Mutating a minibinder against a sterol-binding protein

Target, a sterol-binding protein from the Bacteroidota/Chlorobiota group: MAIETLHDLFEAYQKNFVPERAEGIDATFQLHLSGEGGGDFVLRVRDGHLTIEEGVAENPTTTLRASARDWIDLSLGRANPMTLMMTGRLKVSGSIPMATKFQSMFRTG

Starting binder, 80 residues: ESLRLRIIRRLRKLYLEDKEAAKREIERLRRIIEEREGELSEEEEEEGERLEQVFDFMEHAGPEDRRIVREGLAEYEAMA

Co-folded model of the target and the binder:
């Protein structure tokens, strides 16, 4: 299974989303992904469901800024989020605990 | 050696040995950064923002996140 684009990644997010790991969560994640193939995306987690739409949310719980390439690498476990934050390649605004929780909502295998 | 790198090396050592000591050190560093607010260059302000994100992540890291913290700090240190 090759993931090379954000389209591929977001399909994988839907497939690998684990509702039980998102119980009680009502959060809106704003992604601002730069570079080739990037864009602005709103990921909503509510009632054990994940929805993904292109756009800008009015009051997101957490905003994450990175290049599309770095975001894909992070999501695939090829980059460490601490390293990306320390080098300015990942910026997290709003709820840091929710940002860390987001990654735990998906199957890794 | 940048100030950020020296801070990260110190926090990595404390984090591996005593998470509560690392938490206290984070609080101390926050006060130092806060005391210099308005005196920092644009680059120093950016460094402070990056450190604050790292501090927040480390403070909220659970047992599952300890490997991410340890490996990330080591990777950044090796880049310098």
């Amino acid at each position: 299974m090759a993931i090379e684009t954000l389209h591929d990644l977001f399909e994988a997010y839907q497939k690998n989303f684990v509702p039980e790991r998102a119980e009680g969560i009502d959060a809106t994640f704003q992604l601002h992904l730069s570079g080739e193939g990037g864009g602005d995306f709103v990921l909503r987690v509510r009632d054990g469901h994940l929805t993904i739409e292109e756009g800008v949310a009015e009051n997101p719980t957490t905003t994450l800024r990175a290049s599309a390439r770095d975001w894909i690498d992070l999501s695939l476990g090829r980059a460490n989020p601490m390293t990306l934050m320390m080098t300015g390649r990942l910026k997290v605004s709003g709820s840091i605990p929710m940002a860390t929780k987001f990654q735990s909502m998906f199957r890794t295998g | 050696e940048s100030l950020r790198l020296r801070i990260i090396r110190r926090l990595r050592k404390l984090y591996l040995e005593d998470k509560e000591a690392a938490k206290r050190e984070i609080e101390r560093l926050r006060r130092i950064i806060e005391e210099r607010e308005g005196e920092l260059s644009e680059e120093e302000e950016e460094e402070g923002e990056r450190l604050e994100q790292v501090f927040d992540f480390m403070e909220h890291a659970g047992p599952e996140d300890r490997r991410i913290v340890r490996e990330g700090l080591a990777e950044y240190e090796a880049m310098a």

The target site centred on a methionine-rich helix bearing M82, M85 and M86, with strand residues K91 and V92 and helical residues I96, P97 and T100 nearby. The binder covered it mainly with helices 3 and 4. Every target residue named here is numbered 80 or higher, and every binder residue lower. All structures and binding outcomes came from computation, not measurement.

1. The first candidate carried Q53→Y/F57→L/E71→T/E75→Q. Q53 had touched K91 and hydrogen-bonded to the V92 backbone, F57 had covered M82, M85 and T100, E71 had grazed N80, and E75 had hydrogen-bonded to T83. With these mutations, binding was predicted to be poorer than at the start. No reliable pose emerged to show why.

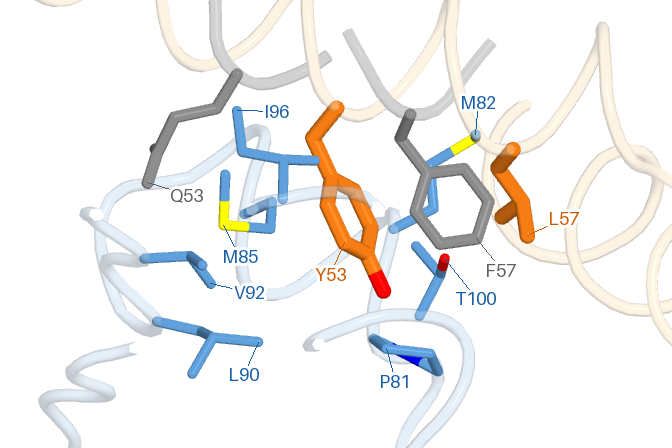
Q53→Y/F57→L near target M82, M85 and V92, with old side chains gray, new ones orange and target residues blue. These views use one predicted model apiece and draw its polar contacts as dashes; the text counts only contacts that most of the models share.

2. R4→G/I8→R/Q53→E/M58→F also began from the starting design, where R4 brushed M86, I8 leaned on it, Q53 held the strand and M58 met M82. The modelled interaction was far weaker. The binder's placement was uncertain, though a charge at position 8 may have suited nonpolar M86 poorly.

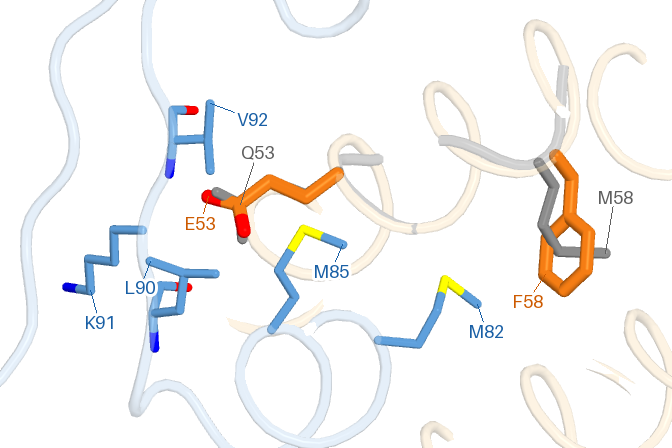
Q53→E/M58→F laid onto the earlier pose, near target M82, K91 and V92.

3. R4→M/E37→A replaced the arginine brushing M86 and a helix 2 glutamate with no lasting target contact. Predicted affinity increased greatly, making this the best design so far. M4 now packed against M86, while A37 stayed off the interface. A flexible, nonpolar partner for the target methionine probably helped, although neither mutation was tested alone.

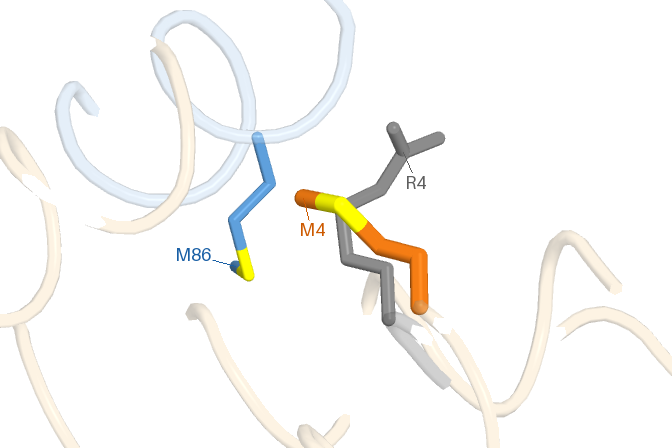
R4→M beside target M86.

4. F57→L/V69→Y/E71→Q/Y76→L changed the ring covering M82, M85 and T100, light contacts with M82 and N80, and the tyrosine against M86 and T87. These mutations rendered the binder far less potent in the prediction. L57 reached only M85, Y69 met P81 and M82, and L76 traded T87 for T83. Leucines may have been too small to replace the rings.

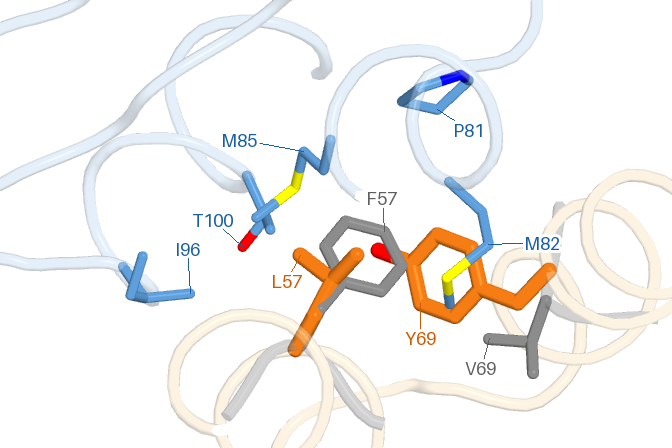
F57→L/V69→Y near target P81, M82 and M85.

5. In M4→D/I68→V/V69→Q/Y76→R, the outgoing M4 and Y76 had rested on M86, I68 had engaged N80 and P81, and V69 had skimmed M82. By the model's reckoning, this was a much weaker binder than the best design so far. It lacked a dependable pose, perhaps because charged residues replaced two partners of M86.

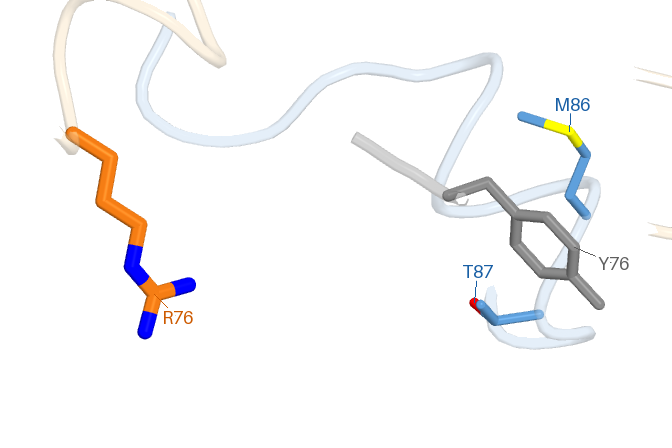
Y76→R laid onto the earlier pose, beside target M86 and T87.

6. Q53→F/G72→I replaced the glutamine contacting M85, K91 and V92 and a glycine whose backbone hydrogen-bonded to T83. Binding was expected to be far poorer. No trustworthy pose resulted, but the added bulk may have prevented a close approach.

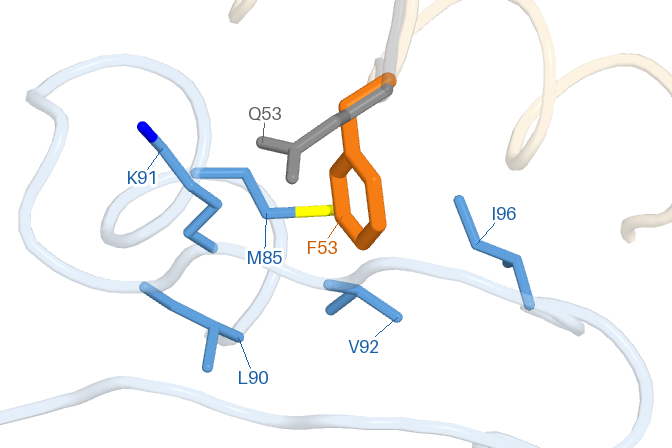
Q53→F laid onto the earlier pose, near target M85, K91 and V92.

7. A22→V/Q53→N/D56→A/A74→E altered the same glutamine, an aspartate against I96, and two alanines without steady target contacts. The computed interaction was stronger, and all four mutations were carried forward. N53 kept the V92 backbone hydrogen bond and packed against M85 and V92, while A56 still met I96. The shorter amide may have fitted better, or I96 may have preferred an uncharged neighbour.

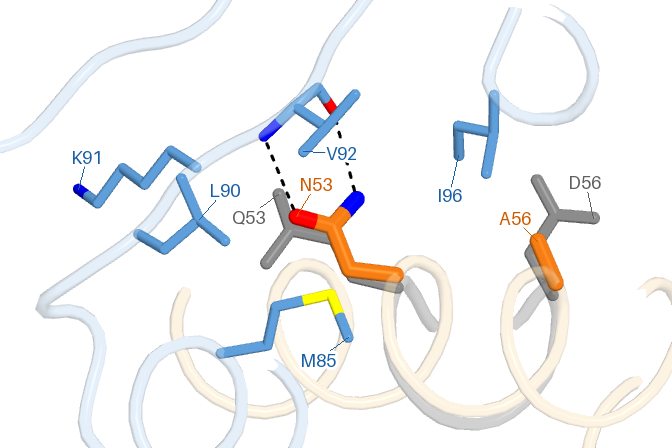
Q53→N/D56→A near target M85, V92 and I96.

8. M4→V/I8→F/H60→S changed two partners of M86 and the histidine on P97. Predicted affinity decreased. F8 still reached M86, but V4 did not, and S60 only grazed P97 and T100. The two shortened side chains probably gave up useful packing.

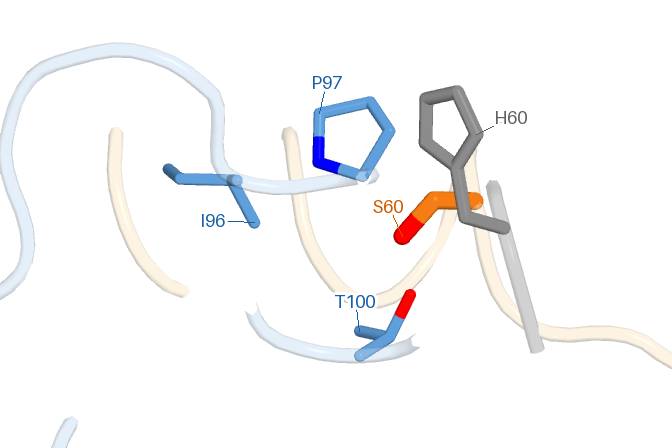
H60→S near target I96, P97 and T100.

9. Next came A56→M/M58→V/V69→E/L73→R. A56 had touched I96, the other three had packed around M82, and L73 had also met M86. The mutations left the modelled binder far less potent. M56 and E69 kept their partners, but V58 scarcely reached M82, and R73 only brushed M86. Lost packing and new charges near the methionines were plausible causes.

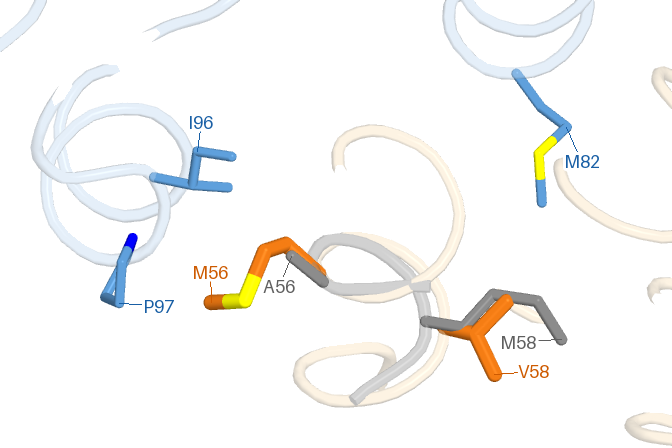
A56→M/M58→V near target M82 and I96.

10. Before R50→Q/N53→D/Y76→F, R50 had hydrogen-bonded to the M86 backbone and touched T87 and G88, N53 had held M85 and V92, and Y76 had covered M86 and T87. The model rated this variant a far weaker binder. D53 kept the V92 bond and gained a salt bridge with K91, and F76 packed as before, but Q50 retained only G88. Losing the arginine's contacts may have outweighed the new charge pair.

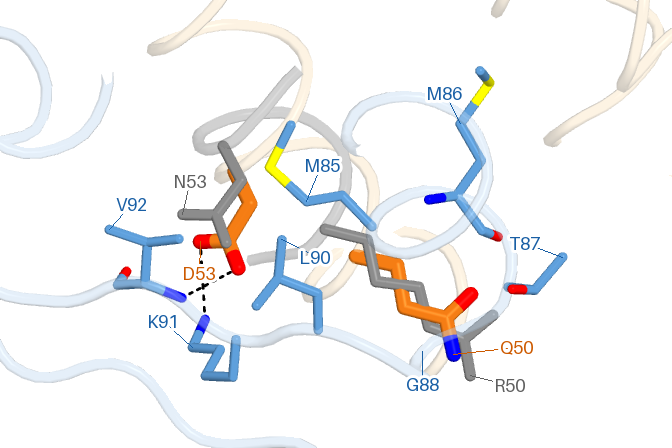
R50→Q/N53→D near target M86, G88, K91 and V92.

11. V54→I/F57→Q/E75→F replaced the valine against M82 and M86, the ring contacting P81, M82, M85 and T100, and the glutamate bonded to T83. Binding was predicted to be much poorer. The pose was unresolved, though a polar amide seemed an unlikely substitute for the ring.

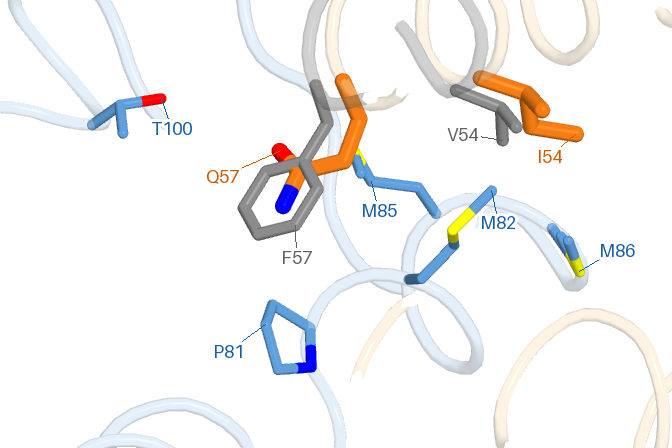
V54→I/F57→Q near target M82, M85 and M86.

12. I7→T/Y15→N/E17→D changed one helix 1 residue and two loop residues, none in steady contact with the target. The modelled interaction was stronger, and this became the best design so far. The new residues also stayed off the interface, so contacts did not explain the gain.

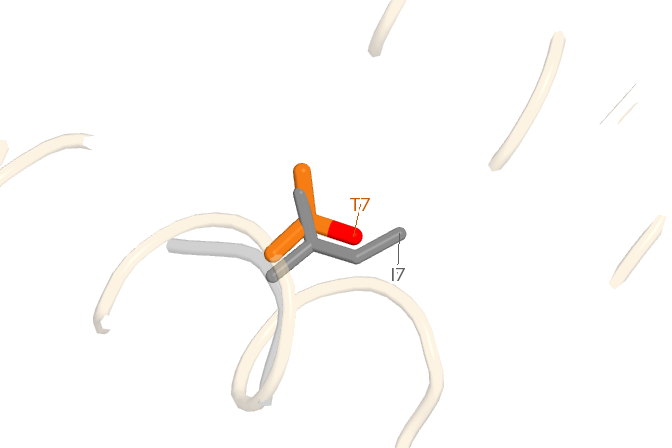
I7→T, with no target residue close enough to be drawn.

13. R50→H/F57→W/E71→Y/E75→T altered the arginine bonded to M86, the ring over M82, M85 and T100, and the glutamates beside N80 and T83. Computed affinity fell. W57 additionally reached P81 and A99, but H50 and T75 lacked their predecessors' hydrogen bonds, which possibly cost more than the larger ring could return.

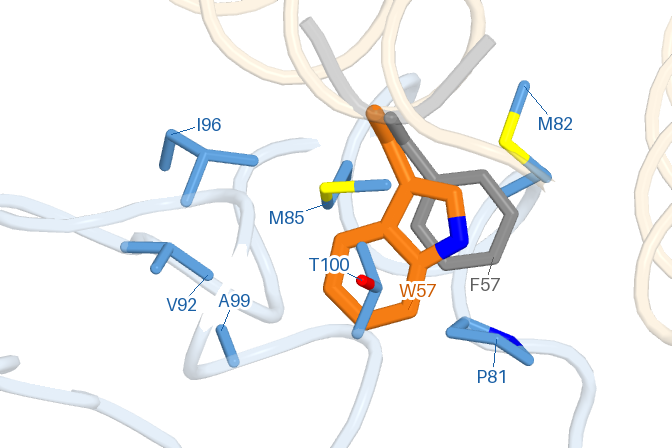
F57→W near target P81, M82, M85, A99 and T100.

14. M4→V/H60→I/V69→R changed partners of M86, P97 and M82, respectively. This rendered the binder less potent in the model. I60 spread across I96, P97 and T100, and binder E46 gained a salt bridge with K91. However, V4 hardly reached M86 and R69 put a charged side chain against M82, either of which might explain the loss.

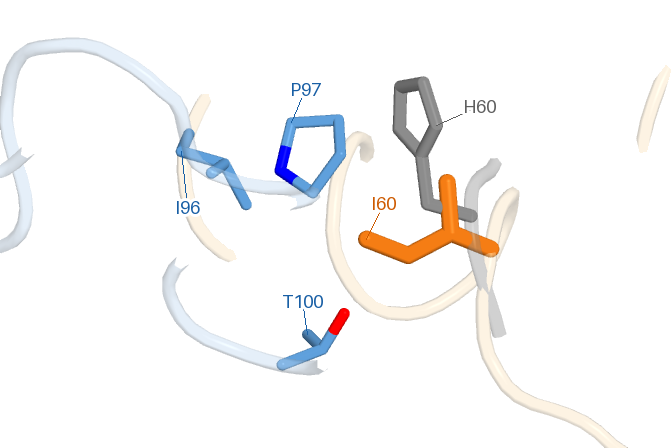
H60→I near target I96, P97 and T100.

15. M4→F/N53→T/H60→E/E71→Q replaced residues touching M86, the M85 and V92 pair, P97 and, faintly, N80. By the model's reckoning, the variant bound far more weakly. F4, E60 and Q71 kept their partners, but T53 held only M85. The missing V92 hydrogen bond probably contributed.

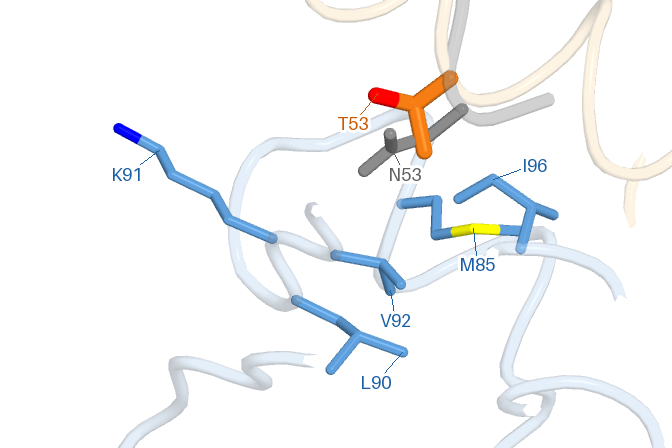
N53→T near target M85 and V92.

16. N53→H/E71→I/Y76→M changed the asparagine bonded to V92, the glutamate skimming N80 and the tyrosine over M86 and T87. Binding was expected to be far poorer. H53 preserved the asparagine's contacts, while M76 traded T87 for M82. Although new contacts formed elsewhere, I8 left M86, V54 left M82 and R50 lost its hydrogen bond, suggesting an unfavourable rearrangement.

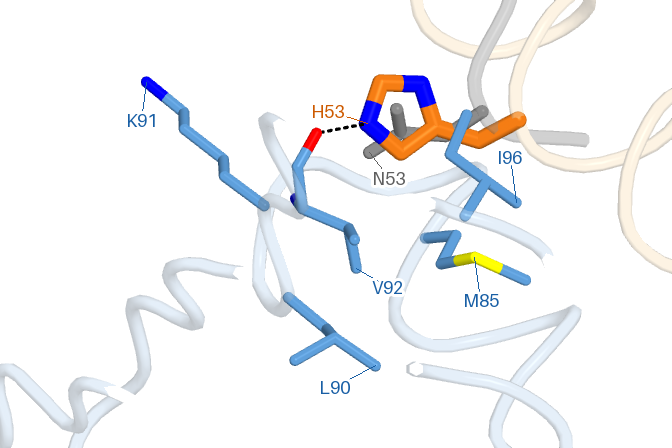
N53→H near target M85, K91 and V92.

17. N53→S/A56→K/E75→F replaced the hydrogen-bonding partners of V92 and T83 and the alanine on I96. Predicted affinity dropped sharply. K56 still met I96 and F75 met T83, but both hydrogen bonds vanished and F57 slipped off T100. The lost bonds were a likely part of the cause.

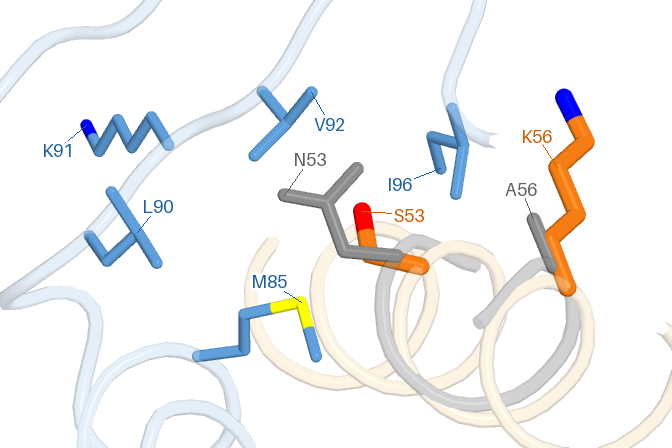
N53→S/A56→K near target M85, V92 and I96.

Candidate 12 was the best overall, combining R4→M/I7→T/Y15→N/E17→D/A22→V/E37→A/Q53→N/D56→A. Its interface was modelled with confidence, and it was predicted to bind far better than the starting design.

Final binder: ESLMLRTIRRLRKLNLDDKEAVKREIERLRRIIEERAGELSEEEEEEGERLENVFAFMEHAGPEDRRIVREGLEEYEAMA

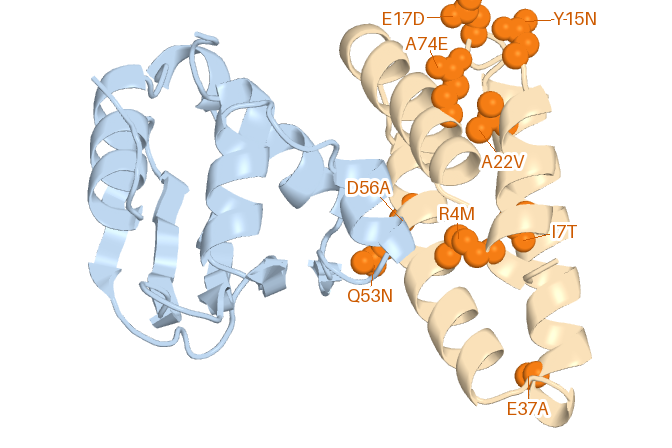
The final complex, with the target pale blue, the binder pale orange and side chains differing from the start as orange spheres.

The predictions favoured broad nonpolar cover for the target's methionines: M4, I8 and Y76 on M86, V54 and L73 across M82 and M86, M58 and V69 on M82, and aromatic F57 across M82, M85 and T100. Around this patch they favoured hydrogen bonds from R50 and N53 to the M86 and V92 backbones and from E75 to T83, with small A56 beside I96 and H60 on P97. Candidates fared worse when they shortened the methionines' partners, made them charged or surrendered those hydrogen bonds, and salt bridges to K91 did not rescue them. Because mutations always came in groups, each positional preference remained an inference.